The target was a globin from Roseobacteraceae, possibly one domain of a larger protein. The site addressed by the antibody Fv was an acidic loop and the helices around it, where charged side chains bordered exposed hydrophobic patches.

Target sequence: MHLSDEEIELVRKGFDMARSEDLFTESARFYENLFKRAPRLRHLFRDDLEGQGMRFMTTLRTVVVTMNDPDALHRELRPLGHLHSSIGIHPEDFEPMGEALMDTFRDTLGDDFTPEMEASWRKAYGMIAEKMMELGQIR

Starting design: VH: QVQLVQSGAEVKKPGASVKVSCKASGYTLTSRAINWVRQAPGQGLEWIGWIKMYTGDPKYNEKFKGRVTMTRDTSISTAYMELSRLRSDDTAVYYCATYRLETDYAYSYWGQGTLVTVSS VL: DIQMTQSPSSLSASVGDRVTITCKASQNIHDILAWFQQKPGKAPKALIYSADKLESGVPSRFSGSGSGTDFTLTISSLQPEDFATYYCQQSLFSPTTFGQGTKLEIK

In silico complex, binder last:
């Protein structure tokens, strides 16, 4: 699956606009939305929610920067896929994760999270989730 | 390539205000927050606040709240920091700075600095 | 606020020396720690982000390590252009805070 240059630009712009005052606040917004949608996932992050949550957000930003380079993309997503496999994430958990990510963009951007930006992000998330499940052997 | 170019040095009297500008260039910078940091002579670095360039929403260090106002003009990719009721201990070099998308709010890009001298 | 404490405050060394500078956070900041170099009259220059990731264009003699509260910047073979003041920054928690600096001087 490939995003167009325009779609990649919208994904990067949306992420840039959604930056918070610090990494902790940014990560906390995502996980609050995730646990509202999928309470059982709270248990899976029991050891280090702050550290694990921050790794997801920082890896996601790195992936967004490298989306147009397949080798870099695989290199960045492999450890993240293994991490999610190791803590027991199931394939069905990727849907509420994607929705929580969209909720987080809506919460932070309001009307600036346009339908075009959301569509581009949903396409990007679908590609990322598929690759994470492949690289982490999540079945 | 990101560049941050600041306005020139200023000399002010106590009680006055100063407004420092920071013009950003580069594809991705106009959507990021611009941070302001100062450095008094012979001292370390102190964060003043940031402004999100796209939304115009600012966040201020509590130490400066009530005396600092941050604004921006997106049409010329410029951020502004205004500090009011200046005191002699506000003498410092004022920097604008910003991060890359992947650097976890670590400042990869810095303006050249603007010396503000407050003396009677 | 998170206090960042650097050691030593100043250091004298010769070209070719291996130099180690430390930064201690007052609470766990995981790996959200950056290092900067500043020369007199100049803006800080970014060296390291995320504790151990080298900024583009920074020579490989610079490296960072650590996580949690204790972090280290290492210069493996000191060059004449490395004499400067070095700062760490935490950006996990607001307000972002900096170490007080370590001045590295030529012997």
């Amino acid at each position: 699956m490939h995003l167009s240059d325009e779609e990649i630009e919208l994904v990067r712009k949306g992420f840039d606009m959604a930056r918070s005052e610090d990494l902790f606040t940014e990560s906390a917004r995502f996980y609050e939305n995730l646990f509202k949608r999928a309470p059982r996932l709270r248990h899976l992050f029991r050891d280090d929610l702050e550290g694990q949550g921050m790794r997801f957000m920082t890896t996601l930003r790195t992936v967004v920067v490298t989306m147009n380079d397949p080798d870099a993309l695989h290199r960045e997503l492999r450890p993240l896929g293994h991490l999610h496999s190791s803590i027991g994430i199931h394939p069905e958990d990727f849907e509420p994760m994607g929705e929580a990510l969209m909720d987080t963009f809506r919460d932070t951007l309001g009307d600036d999270f346009t339908p075009e930006m959301e569509a581009s992000w949903r396409k990007a998330y679908g590609m990322i989730a598929e690759k994470m499940m492949e690289l982490g052997q999540i079945r | 390539q990101v560049q941050l170019v600041q306005s020139g040095a200023e000399v002010k009297k106590p009680g006055a205000s100063v407004k420092v500008s920071c013009k950003a260039s580069g594809y991705t910078l106009t959507s990021r927050a611009i941070n302001w940091v100062r450095q008094a002579p012979g001292q370390g670095l102190e964060w003043i606040g940031w402004i999100k360039m796209y939304t115009g929403d600012p966040k201020y260090n509590e130490k400066f709240k009530g005396r600092v106002t941050m604004t921006r003009d997106t049409s010329i990719s410029t951020a502004y920091m205004e500090l009011s009721r200046l005191r002699s201990d506000d003498t410092a070099v004022y920097y604008c700075a910003t991060y890359r998308l992947e650097t976890d709010y670590a400042y990869s890009y810095w303006g050249q600095g603007t010396l503000v001298t407050v003396s009677s | 606020d998170i206090q960042m404490t650097q050691s030593p405050s100043s250091l004298s060394a010769s070209v070719g020396d291996r130099v180690t500078i430390t930064c201690k956070a007052s609470q766990n900041i995981h790996d959200i720690l950056a290092w900067f170099q500043q020369k007199p009259g100049k803006a800080p220059k970014a060296l390291i982000y995320s504790a151990d990731k080298l900024e583009s264009g920074v020579p490989s003699r610079f490296s960072g390590s650590g996580s949690g509260t204790d972090f280290t910047l290492t210069i493996s073979s000191l060059q004449p252009e490395d004499f400067a003041t070095y700062y760490c920054q935490q950006s996990l928690f607001s307000p972002t805070t900096f170490g007080q600096g370590t001045k590295l001087e030529i012997k």

All structures and binding effects described here were predicted by computation, and none was measured in a laboratory. Numbering is sequential along each chain. Antibody residues are marked VH or VL, and unmarked residues belong to the target.

At the start, VH Leu101 lay against Arg12, Phe15, Arg61, Val64 and Val65, while VH Tyr105 covered the loop around Arg19. The VL loops met Leu23, Phe24 and Met54.

VL Ile32→Thr left predicted binding essentially unchanged and was not kept. In CDR-L1, isoleucine had touched Leu23 and Met54, whereas the smaller, more polar threonine reached only Leu23. The Met54 contact from this position seemed to matter little.

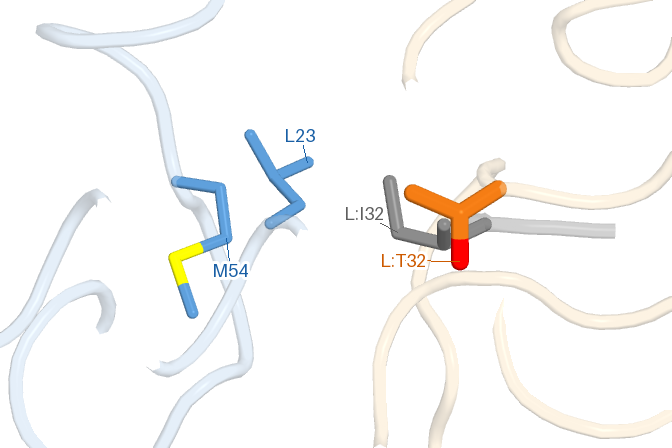
VL Ile32→Thr, with the old side chain in gray, the new one in orange, and target Leu23 and Met54 in blue. In every panel, a dashed line is a polar contact in that particular model; the description keeps to bonds found in a majority of the models.

VH Leu101→Phe/VL Ile32→Val/VL Ser91→Asp was computed to be strongly unfavorable and was dropped. The mutant could not be placed reliably on the target, so its contacts were unknown. Phenylalanine may have crowded the leucine's patch around Phe15, or the new aspartate may have repelled nearby Asp22, but the effects could not be separated.

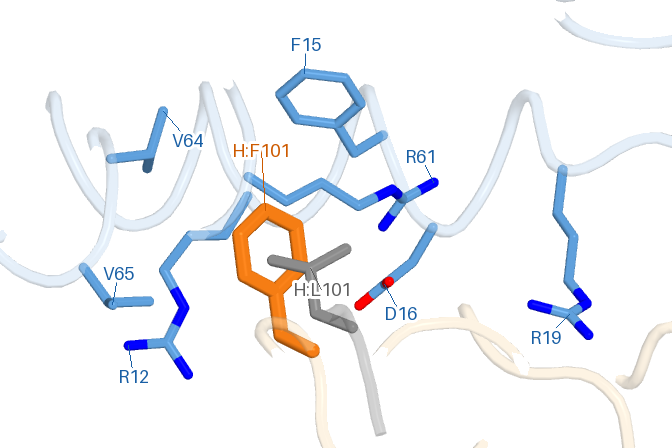
VH Leu101→Phe among target Arg12, Phe15, Arg61, Val64 and Val65.

The mutant VH Tyr54→Trp/VH Glu102→Met/VH Tyr105→Asp/VL Ser94→Asn was predicted to bind far more weakly. It gave no dependable binding geometry and was discarded. All the replaced residues had touched the target, with VH Tyr105 lying along Arg19, Ser20, Asp22 and Leu23 and hydrogen-bonding to Glu26. Exchanging that ring for a carboxylate among acidic neighbors was one plausible cause.

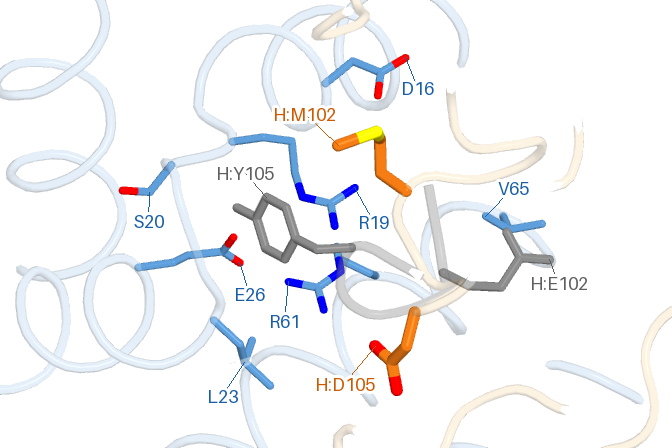
VH Tyr105→Asp and VH Glu102→Met, laid onto the earlier design's pose, near target Arg19, Leu23, Glu26 and Val65.

VL Phe93→Trp was computed to be unfavorable, so the starting design stood. This CDR-L3 phenylalanine had rested against Phe24. The larger indole may have fitted poorly there, although the modelled complex was too uncertain to show it.

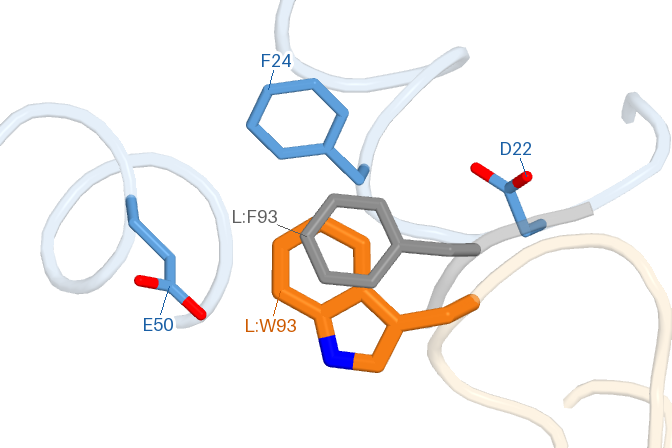
VL Phe93→Trp beside target Asp22, Phe24 and Glu50.

Much weaker binding was predicted for VH Arg32→Pro/VH Arg100→Asn/VH Leu101→Gly/VL Phe93→Lys, which was set aside. Its position on the target was unresolved. The mutations removed the arginine that had paired with Asp16 and the leucine side chain beside Phe15, while proline and glycine could also have altered the loop shapes. No single change could be blamed.

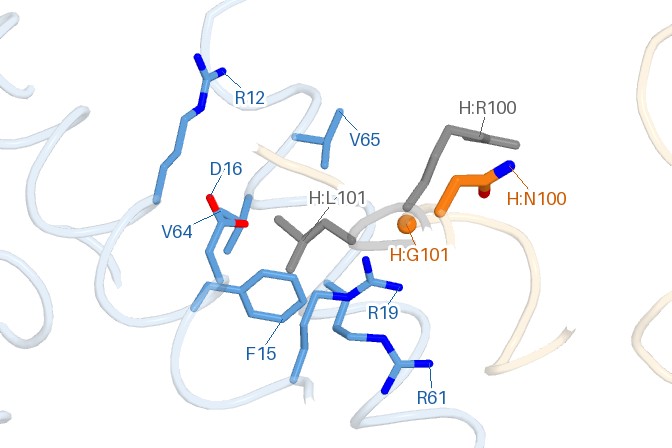
VH Leu101→Gly and VH Arg100→Asn near target Phe15, Asp16, Arg19, Arg61 and Val65.

VH Arg32→Val/VH Tyr105→Arg/VL Leu92→Arg was computed to be highly unfavorable and was not carried forward. With no trustworthy complex, only the old contacts offered clues. Valine could not maintain the salt bridge to Asp16, and the incoming arginines replaced side chains that had covered Leu23, a nonpolar surface probably ill suited to charge.

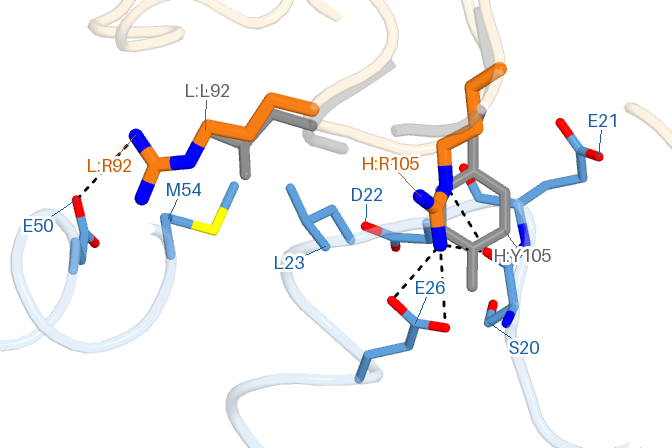
VH Tyr105→Arg and VL Leu92→Arg near target Asp22, Leu23, Glu26 and Met54.

VH Ser31→Thr/VL Leu92→Phe was predicted to bind more tightly and became the best design so far. In CDR-H1, serine had hydrogen-bonded to Asp16, while threonine, with its extra methyl group, lay against Lys13, Asp16 and Met17. In CDR-L3, phenylalanine kept the leucine's contacts with Leu23, Phe24 and Met54, and its backbone now hydrogen-bonded to that of Leu23 as well as Phe24. Fuller packing at either position could have explained the gain.

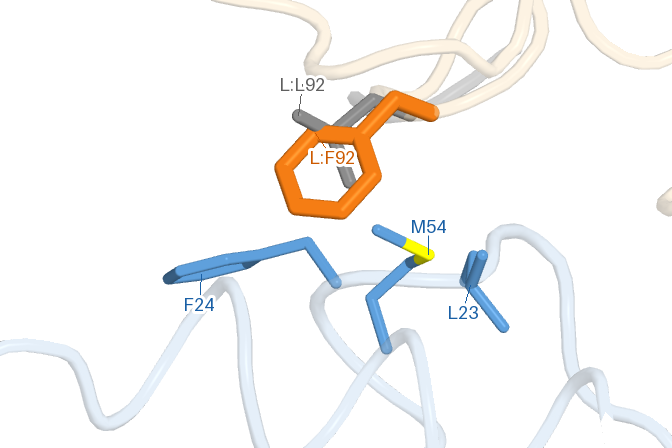
VL Leu92→Phe against target Leu23, Phe24 and Met54.

On that background, VH Leu101→His was computed to be unfavorable, and leucine stayed. It had contacted Phe15, Arg61, Val64 and Val65, with a backbone hydrogen bond to Arg19. Histidine touched only Arg12 and Val64, suggesting that a flat, polar ring filled this largely hydrophobic patch less well than a branched aliphatic chain.

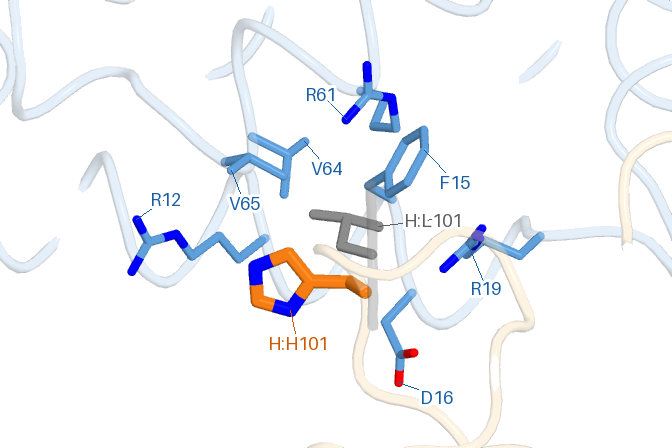
VH Leu101→His among target Arg12, Phe15, Arg19, Arg61, Val64 and Val65.

VL His30→Tyr was computed to be favorable and was kept. In the best design so far, this CDR-L1 histidine had touched only Met54. Tyrosine extended over Glu50, Gly51 and Met54 and hydrogen-bonded to Asp48 and the Gly51 backbone, so its longer reach and hydroxyl probably helped. Elsewhere, VH Tyr99 gained a hydrogen bond to Glu21, VH Lys59 lost its salt bridge to that residue, and VH Tyr105 switched from the Ser20 backbone to that of Glu21.

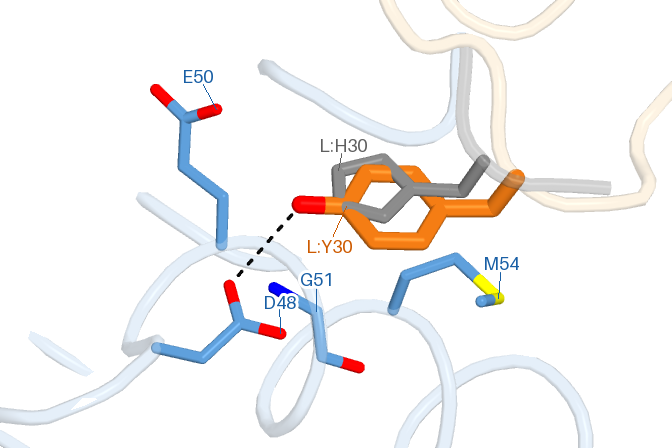
VL His30→Tyr beside target Asp48, Glu50, Gly51 and Met54.

Tighter binding was predicted for VH Arg32→Lys/VH Thr55→Asn/VH Asp104→Gly/VL Phe93→Lys, and the whole set was carried forward. VH Lys32 preserved the salt bridge to Asp16, and VH position 55 made no lasting contact before or after. VH Gly104 gave up the aspartate's contact with Leu23 and salt bridge to Arg61, but its backbone hydrogen-bonded to Arg19. VL Lys93 still lay against Phe24 and added a salt bridge to Glu50, as a long hydrocarbon stem with a charged tip can. The credit could not be divided, but this lysine, also present in an earlier rejected mutant, was evidently tolerated here.

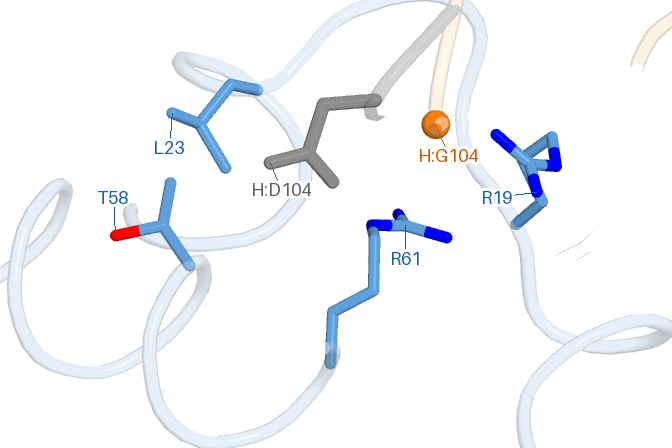
VH Asp104→Gly near target Arg19, Leu23, Thr58 and Arg61.

VH Thr31→Asp/VH Tyr99→Arg/VL Ser94→Gly was predicted to bind more tightly, making it the best design so far. VH Asp31 lost the threonine's hydrogen bond to Asp16 and sat against Lys13 and Met17. VH Arg99 traded a hydrogen bond to Arg19 for bonds to the Ser20 and Glu21 backbone, and rested on Glu21. VL Gly94 shed the serine's packing but kept its backbone bond to Asp22. The arginine's hold on the loop may have outweighed its closeness to the like-charged Arg19, though it was never tested alone.

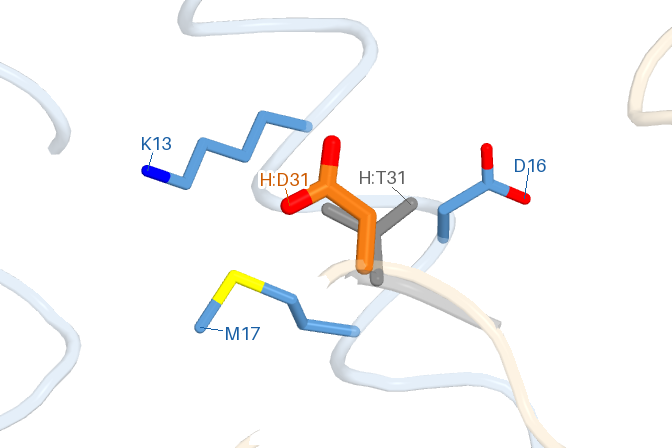
VH Thr31→Asp beside target Lys13, Asp16 and Met17.

VL Ser50→Ala was computed to be about neutral and was not adopted. The CDR-L2 serine had only grazed Arg61, and alanine made no persistent contact, consistent with a position at the edge of the interface.

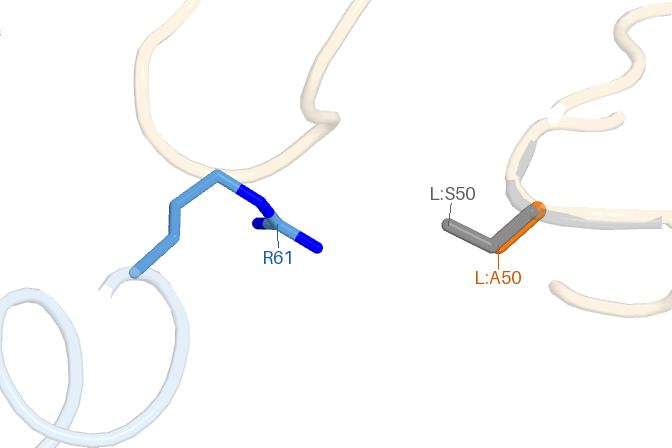
VL Ser50→Ala near target Arg61.

With VH Gly104→Arg, the design was predicted to bind far more weakly, so glycine was retained. Arginine kept the backbone bond to Arg19 and added a hydrogen bond to Thr58, but it pressed a positive charge against Arg61. VH Tyr105 also lost contact with Arg19, and VL Phe92 with Met54. Repulsion and bulk probably cost more than the new bond returned.

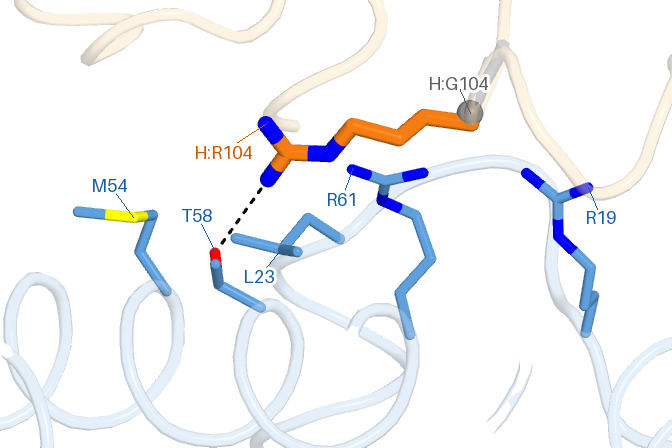
VH Gly104→Arg among target Arg19, Leu23, Met54, Thr58 and Arg61.

VL Ser91→Gly made no appreciable difference to predicted binding, and serine stayed. Both residues hydrogen-bonded to Leu23 backbone to backbone, which requires no side chain. VL Phe92 lost its contact with Met54 without evident cost.

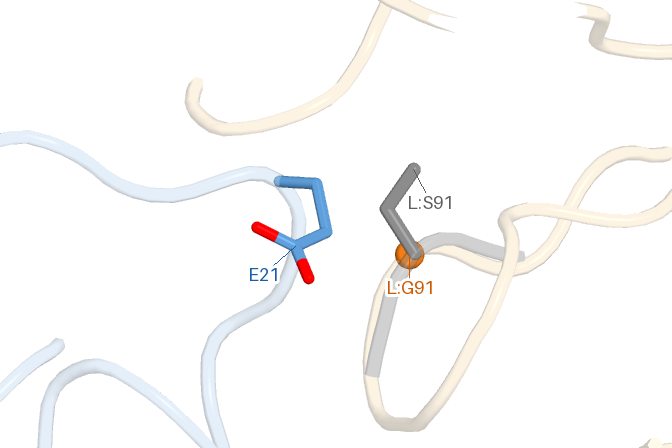
VL Ser91→Gly near target Glu21.

The best design overall carried VH Ser31→Asp/Arg32→Lys/Thr55→Asn/Tyr99→Arg/Asp104→Gly and VL His30→Tyr/Leu92→Phe/Phe93→Lys/Ser94→Gly. It was predicted to bind far more tightly than the starting design, with a confidently modelled interface.

Final design: VH: QVQLVQSGAEVKKPGASVKVSCKASGYTLTDKAINWVRQAPGQGLEWIGWIKMYNGDPKYNEKFKGRVTMTRDTSISTAYMELSRLRSDDTAVYYCATRRLETGYAYSYWGQGTLVTVSS VL: DIQMTQSPSSLSASVGDRVTITCKASQNIYDILAWFQQKPGKAPKALIYSADKLESGVPSRFSGSGSGTDFTLTISSLQPEDFATYYCQQSFKGPTTFGQGTKLEIK

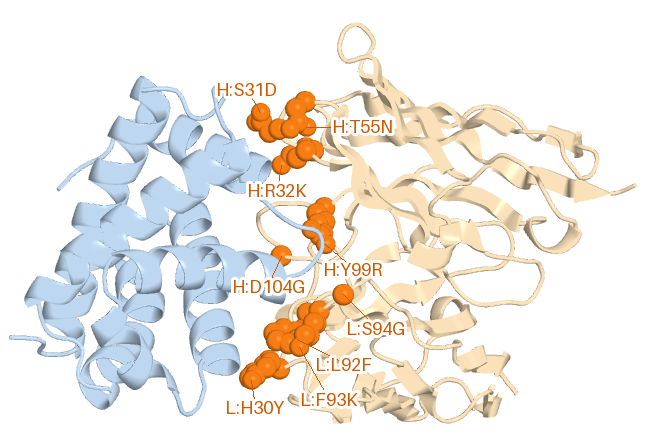
The whole final complex, with the target in pale blue, the binder in pale orange, and side chains that differ from the start as orange spheres.

Against this target, the predictions favored nonpolar anchors surrounded by well-matched polar contacts. The anchors were an aliphatic leucine at VH 101 against Phe15 and Val65, tyrosine at VH 105 across Leu23 and Glu26, and aromatic rings at VL 30 and VL 92 around Met54 and Phe24. Of the gains, only VL Tyr30 was isolated by a single mutation. The favored combinations also placed positive side chains at VH 32, VH 99 and VL 93, facing Asp16, the Glu21 loop and Glu50 respectively, and glycine at VH 104. Small substitutions at VL 32, VL 50 and VL 91 mattered little.

The predictions disfavored histidine at VH 101, tryptophan at VL 93 and, strongly, arginine at VH 104 beside Arg61. Charged replacements for VH Tyr105 or VL Leu92, and loss of the positive charge at VH 32, also appeared risky, though they were seen only alongside other mutations.